Nanobody variants against the quinol monooxygenase YgiN

The target was quinol monooxygenase YgiN from Gallaecimonas pentaromativorans.

Target sequence: MHEELAVVATIVAEQGFEAEVLAALKAVELKTQDEDGCLYYHLYRDSADSTRLVMLERWRDQAALDAHIAAAPFQALAQALEGKAQLQVTTLSREP

Starting nanobody, numbered sequentially along the chain: QVQLVESGGGLVQPGGSLRLSCAASGFDIRFYNMAWFRQAPGKEREGVSWLRVVGGSTTYVDSVKDRFTISRHNANNTVYLQMNMLKPEDTAIYYCAAPNLFVRGIGSEAFDYWGQGTQVTVSS

Predicted complex (target, then binder):
């Protein structure tokens, strides 16, 4: 069974919120490392478009990702970023 | 490319039930505030139900409270609206909606992606 998930989350701060958004994303990056089922969770900046930040993630299974969304680090991020960033998130299943 | 596709509408007698589905593609719904809106003939589009990321909370417009339930199934990337005790005034096109940013508002202007809608008709 190939239950592992990858997540590609692209984040673009609204004008004037760039530093705040970056700081919040760095905080969730750090706090998420210790979550059960977190296999990889790191923030990147698009080298061709400096306005675009990407969180690359790997999760053991659907339950681990669901737990992450409900956990305090992500909940704090989501609340802090309301109205301040554009979001596009795609979840991927590993090809067997 | 983001796509929302509603289904499950139809003709139902007063007091009946329907379950609407909103199949999402191009994004993972668990990261987004999701909402149902409706538009009756001759009326402005109105919000019906909201599912928020923060707190995992659900809210409803007063006219549908205790009759409608919004839910989601993350593994199939689908949002549902269970509609019970349907009334003629619930007749409308129902739309699923999602924002392209972390959302602060609940009105239609806060939402960027919309399905084409599914018709619900409650005949008296």
């Amino acid at each position: 069974m190939h239950e592992e998930l990858a997540v590609v989350a692209t984040i673009v701060a609204e004008q004037g919120f760039e530093a705040e958004v970056l700081a919040a994303l760095k905080a969730v990056e750090l706090k998420t490392q210790d979550e059960d089922g977190c296999l990889y969770y790191h923030l990147y900046r698009d080298s061709a478009d400096s306005t675009r930040l990407v969180m690359l993630e790997r999760w053991r299974d659907q339950a681990a990702l669901d737990a992450h969304i409900a956990a305090a680090p992500f909940q704090a991020l989501a609340q802090a970023l309301e109205g301040k960033a554009q979001l596009q998130v795609t979840t991927l299943s590993r090809e067997p | 490319q983001v796509q929302l596709v509603e289904s499950g509408g139809g003709l139902v007698q007063p007091g009946g039930s329907l379950r609407l589905s909103c199949a999402a593609s191009g994004f993972d719904i668990r990261f987004y505030n999701m909402a149902w809106f409706r538009q009756a003939p001759g009326k402005e589009r109105e919000g019906v139900s909201w599912l928020r990321v923060v707190g995992g909370s659900t809210t409803y417009v007063d006219s549908v409270k205790d009759r409608f339930t919004i839910s989601r199934h993350n593994a199939n990337n689908t949002v549902y609206l269970q509609m019970n005790m349907l009334k003629p005034e619930d007749t409308a096109i129902y739309y699923c909606a999602a924002p392209n940013l972390f959302v602060r508002g609940i009105g239609s202007e806060a939402f960027d992606y919309w399905g084409q809608g599914t018709q619900v008709t409650v005949s008296s």

All structures and binding effects here were computed, and would need confirming by experiment.

The first variant changed the binder's V to P at position 54, in CDR2. Predicted affinity fell far below that of the starting design. V54 had packed against target helix residues A78 and Q79, whereas the variant had no reliable pose. Proline restricts the backbone and may have distorted the loop.

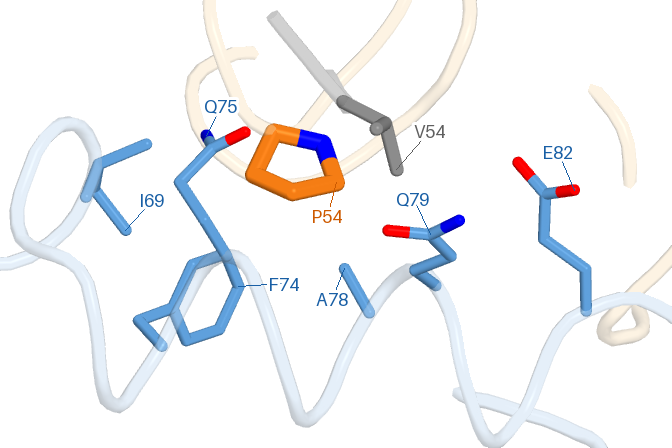
V to P at binder position 54, overlaid on the earlier pose near target A78 and Q79, with the old side chain gray, the new one orange and target residues blue. These views use one predicted model apiece and draw its polar contacts as dashes; the text goes by what most predictions agree on, which may be fewer bonds.

Mutating Y to W at position 32, in CDR1, placed predicted binding far below the current lead, still the starting design. Y32 had packed on target L87 and hydrogen-bonded to the backbone of L87 and V89. No dependable pose emerged with tryptophan, which is larger and lacks the hydroxyl that probably suited this strand.

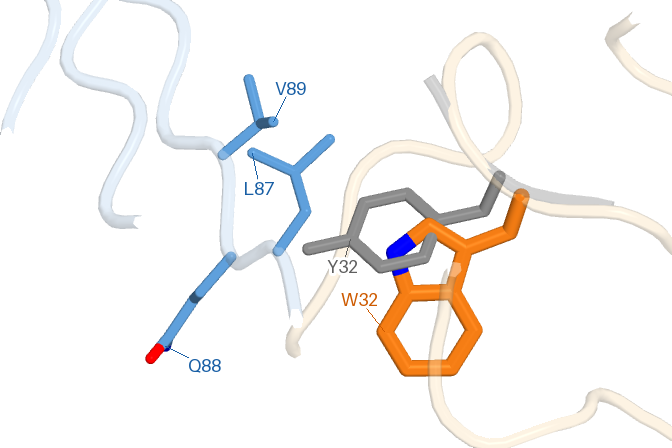
Y to W at binder position 32, beside target L87, Q88 and V89.

Together, R to K at position 30, V to I at 54 and R to L at 104 produced much weaker predicted binding. Binder R30 had formed a salt bridge with target D66, hydrogen-bonded to Q62 and packed on L65 and I69, while binder R104 only grazed target E82 and G83. Lysine keeps the charge but offers fewer hydrogen-bonding options. The pose became uncertain, and no single mutation could be blamed.

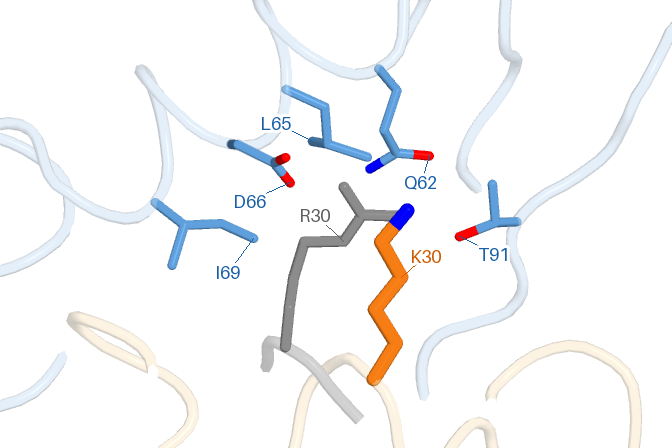
R to K at binder position 30, near target Q62, L65, D66 and I69.

In the variant with N to R at position 100, in CDR3, modelled binding was stronger than in the current lead. Arginine kept the backbone hydrogen bond to target L87 and added packing on Q86, although binder F102 lost its packing on target A85. The longer side chain plausibly helped by reaching along the target strand. This variant became the lead.

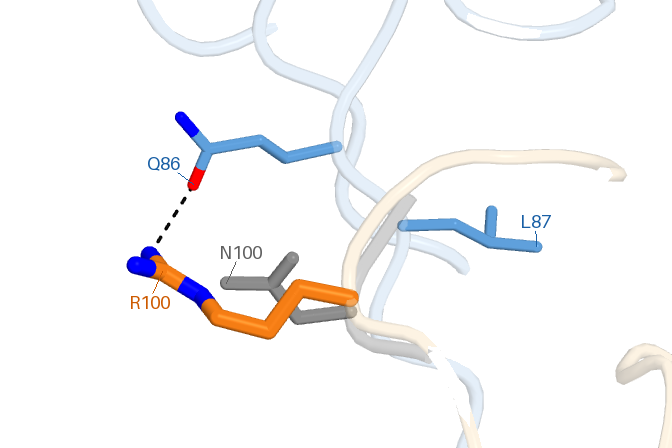
N to R at binder position 100, beside target Q86 and L87.

After V to S at position 54, F to K at 102 and V to E at 103, predicted affinity was greatly reduced, and the binder could not be placed reliably. Binder F102 had packed on target A78, L81 and L87, a nonpolar patch poorly suited to a charge, whereas binder V103 had hardly touched the target. Losing the ring was a plausible cause, but was not tested alone.

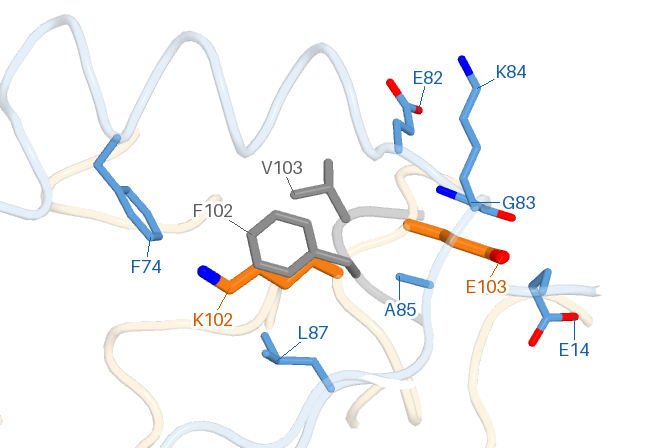
F to K at binder position 102 and V to E at 103, overlaid on the earlier pose near target E82, G83, A85 and L87.

For R to K at position 30, Y to D at 32 and R to A at 100, the computed verdict was strongly unfavorable. The variant had no trustworthy pose. It altered the binder's partner for target D66, its tyrosine bonded to the backbone of target L87 and V89, and its arginine lying on target Q86, so the costs could not be separated.

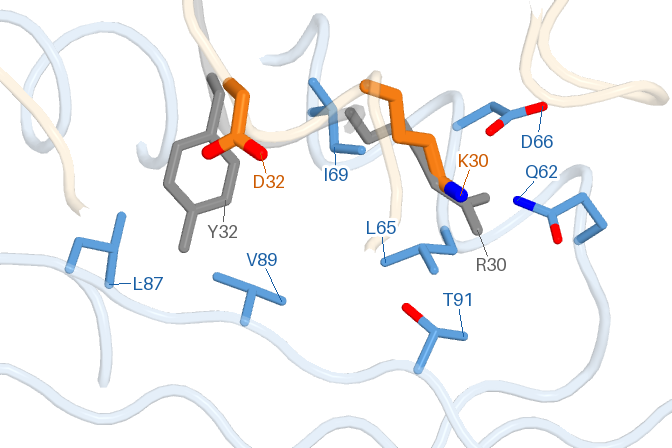
R to K at binder position 30 and Y to D at 32, near target Q62, D66, L87 and V89.

With D to A at position 112, in CDR3, expected affinity declined sharply from the current lead. Neither residue made steady contact with the target, so contacts did not explain the result. The aspartate may have supported the loop's shape.

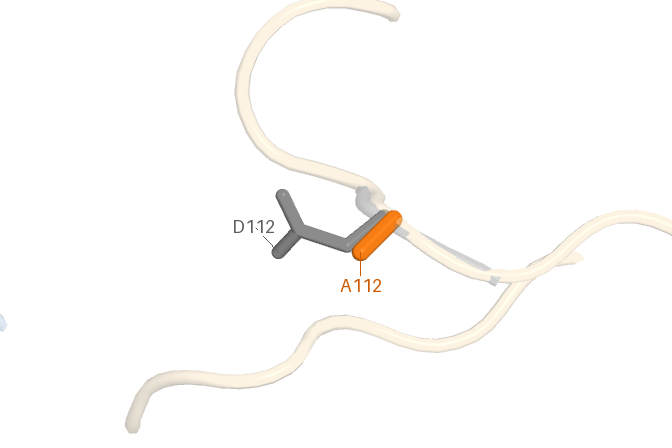
D to A at binder position 112, with no target residue close enough to draw.

Changing D to N at position 28, in CDR1, put predicted binding well below the current lead. D28 had packed on target V89 and T91, hydrogen-bonded to T91 and paired with the V89 backbone. Asparagine is nearly the same size yet gave no settled pose, suggesting that the carboxylate mattered, perhaps as a stronger hydrogen-bond acceptor.

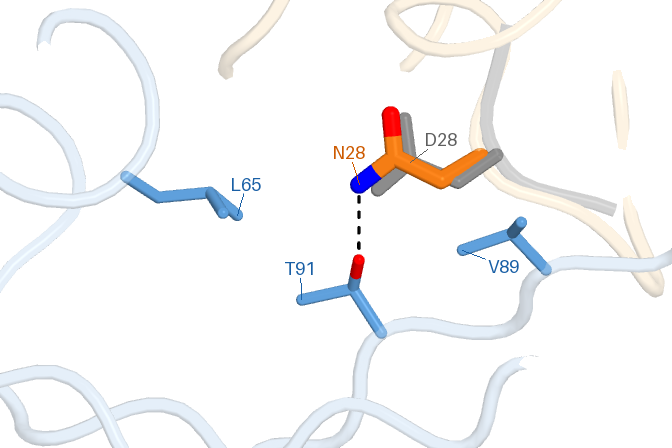
D to N at binder position 28, near target L65, V89 and T91.

F to N at position 31, also in CDR1, produced far weaker modelled binding. F31 had packed among target I69, F74 and V89, spanning helical and strand surfaces. A small polar amide probably could not fill that hydrophobic site, and no reliable pose was found.

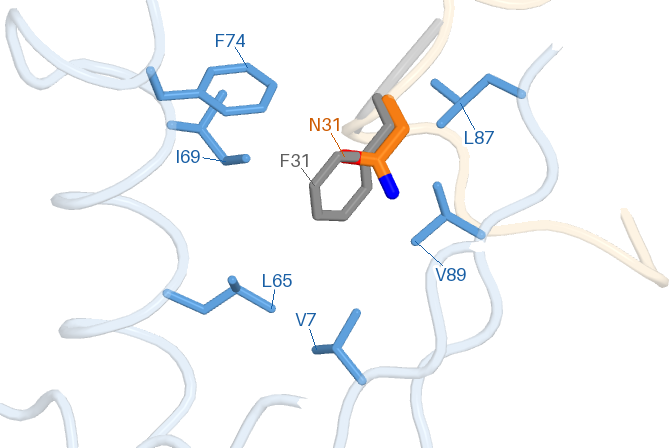
F to N at binder position 31, overlaid on the earlier pose among target L65, I69, F74 and V89.

In the variant with F to L at position 27, R to L at 30 and V to L at 53, predicted binding was much weaker than in the current lead. Binder position 27 only brushed target V89 either way. Binder L53 kept its contacts with target F74 and Q75 and added packing on A78. Binder L30 still packed on target L65 and I69 but lost the bonds to Q62 and D66, a likely contributor, though not an isolated one.

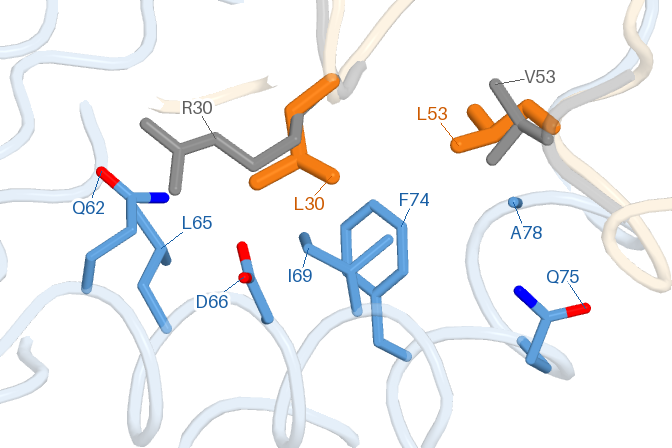
R to L at binder position 30 and V to L at 53, near target Q62, D66, F74 and A78.

Computed affinity after Y to D at position 32, this time alone, was greatly reduced. The short aspartate scarcely reached target L87 and lost the tyrosine's hydrogen bonding to the strand backbone. Binder R100 also lost its backbone bond to target L87. With the tryptophan result, this suggested that the site needed tyrosine's particular reach and hydroxyl.

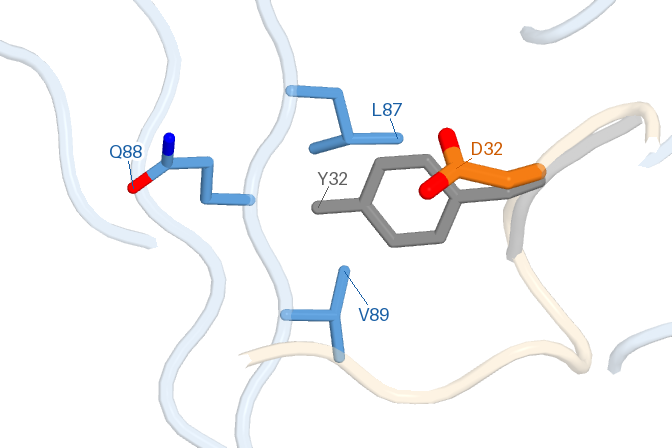
Y to D at binder position 32, beside target L87, Q88 and V89.

For R to G at position 52, in CDR2, the predicted verdict was very unfavorable. R52 had only grazed target E82, and glycine made no steady contact, while binder F102 regained packing on target A85. These small changes hardly accounted for the drop. Lost attraction to the glutamate or a looser loop might have contributed.

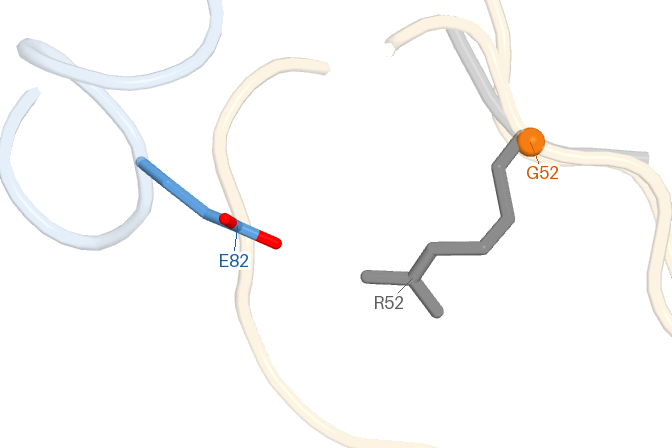
R to G at binder position 52, near target E82.

With P to A at position 99, V to T at 103 and S to E at 108, all in CDR3, predicted affinity improved over the current lead. Binder positions 99 and 108 had no steady target contact before or after, and position 103 stayed marginal, near target E82. Elsewhere, binder L101 gained packing on target F74, A78 and L87. Hydrogen bonds to the target strand were lost, from binder G26 to Q88, D28 to V89 and Y32 to L87. The loop may have resettled to bury its leucine better, though no one mutation could be credited. All three were carried forward in the new lead.

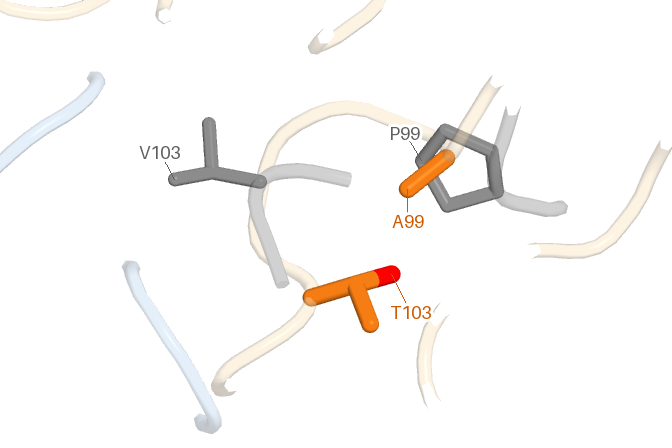
V to T at binder position 103 and P to A at 99, with the old binder overlaid on the new pose and no target residue close enough to draw.

Mutating V to F at position 54 placed modelled binding far below the current lead. The valine's packing on target A78 and Q79 gave way to an uncertain pose. Since proline had also fared badly alone, as had isoleucine and serine in combinations, the site appeared to suit valine's compact, branched shape.

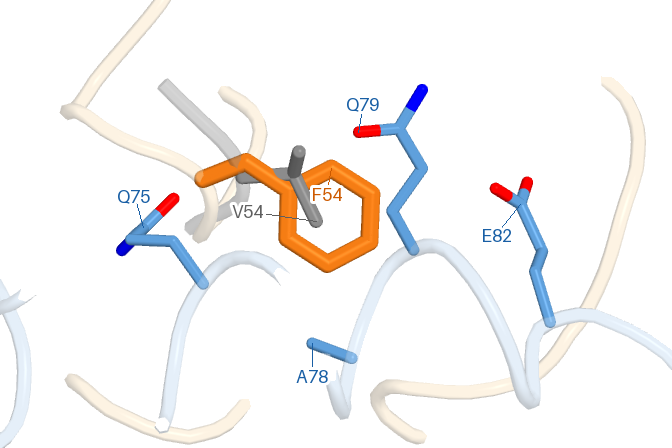
V to F at binder position 54, near target Q75, A78, Q79 and E82.

R to L at position 100 produced weaker predicted binding. In this lead, R100 only lightly touched target L87 and Q88, and leucine brushed L87 alone. Contacts explained little, but arginine's length or charge may have been useful, consistent with its earlier advantage over asparagine.

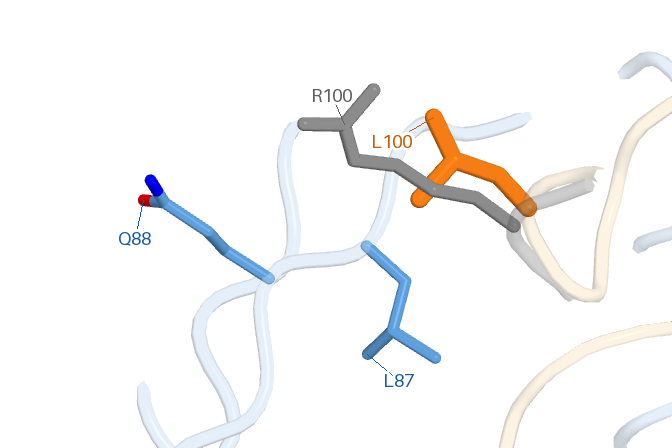
R to L at binder position 100, beside target L87 and Q88.

In the variant with R to Y at position 30, L to E at 101 and F to Y at 102, expected binding was far weaker than in the current lead, with no credible pose. Tyrosine could not reproduce the salt bridge to target D66. The other mutations put a charge and a hydroxyl where the binder had packed on target F74, A78, L81, A85 and L87. Any of the three could have been costly.

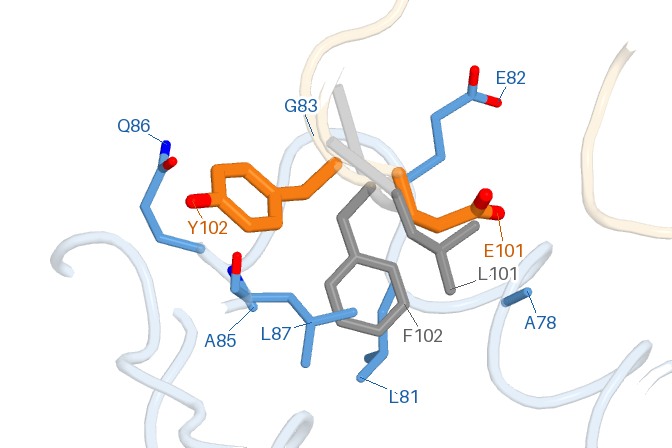
F to Y at binder position 102 and L to E at 101, overlaid on the earlier pose near target A78, L81, A85 and L87.

Predicted affinity after F to W at position 31 was reduced. Tryptophan packed on the same target residues as phenylalanine: L65, I69, F74 and V89. However, binder D28 lost its hydrogen bond and packing with target T91, and binder R30 traded its hydrogen bond to target Q62 for packing. The larger ring seemed to fit at its neighbors' expense.

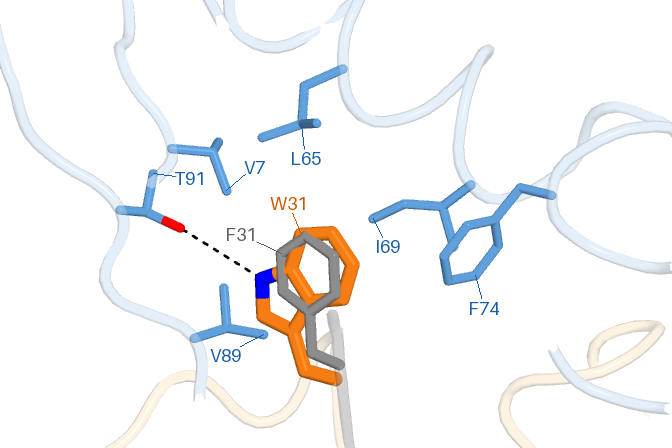
F to W at binder position 31, among target L65, I69, F74, V89 and T91.

The best design overall carried P to A at position 99, N to R at 100, V to T at 103 and S to E at 108. Its predicted binding was far better than the starting design's, and its interface was modelled with confidence.

Final sequence: QVQLVESGGGLVQPGGSLRLSCAASGFDIRFYNMAWFRQAPGKEREGVSWLRVVGGSTTYVDSVKDRFTISRHNANNTVYLQMNMLKPEDTAIYYCAAARLFTRGIGEEAFDYWGQGTQVTVSS

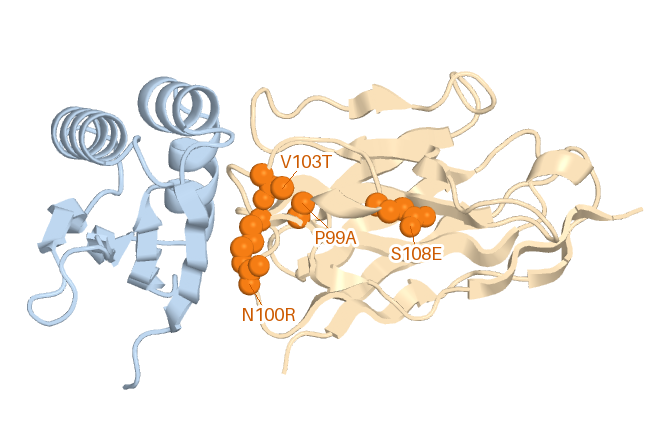
The final complex, with the target pale blue, the binder pale orange and side chains that differ from the start as orange spheres.

The predictions favored a binder that covered the target's hydrophobic surface with well-sized nonpolar side chains. Binder F31 lay on target L65, I69, F74 and V89, and binder V54 on target A78 and Q79. Binder L101 and F102 together covered target F74, A78, L81, A85 and L87, with F102 also bonded to the G83 backbone.

Polar contacts surrounded this core in the final model. Binder D28 bonded to target T91, binder R30 to target Q62 and D66, and binder N74 to target D66. The backbones of binder V53 and G55 bonded to target Q75. Binder R52 formed a salt bridge with target E82, whose backbone also bonded to binder R104.

The predictions also favored keeping binder Y32, R100 and D112, although none was a prominent final contact. They argued against proline or a bulky ring at binder position 54, asparagine or tryptophan at 31, neutralizing D28 and removing the R52 side chain. Replacing R30 or making 101 and 102 more polar also looked unfavorable, though only in combined mutations. The predicted gains came from CDR3 changes that left these main contact residues in place.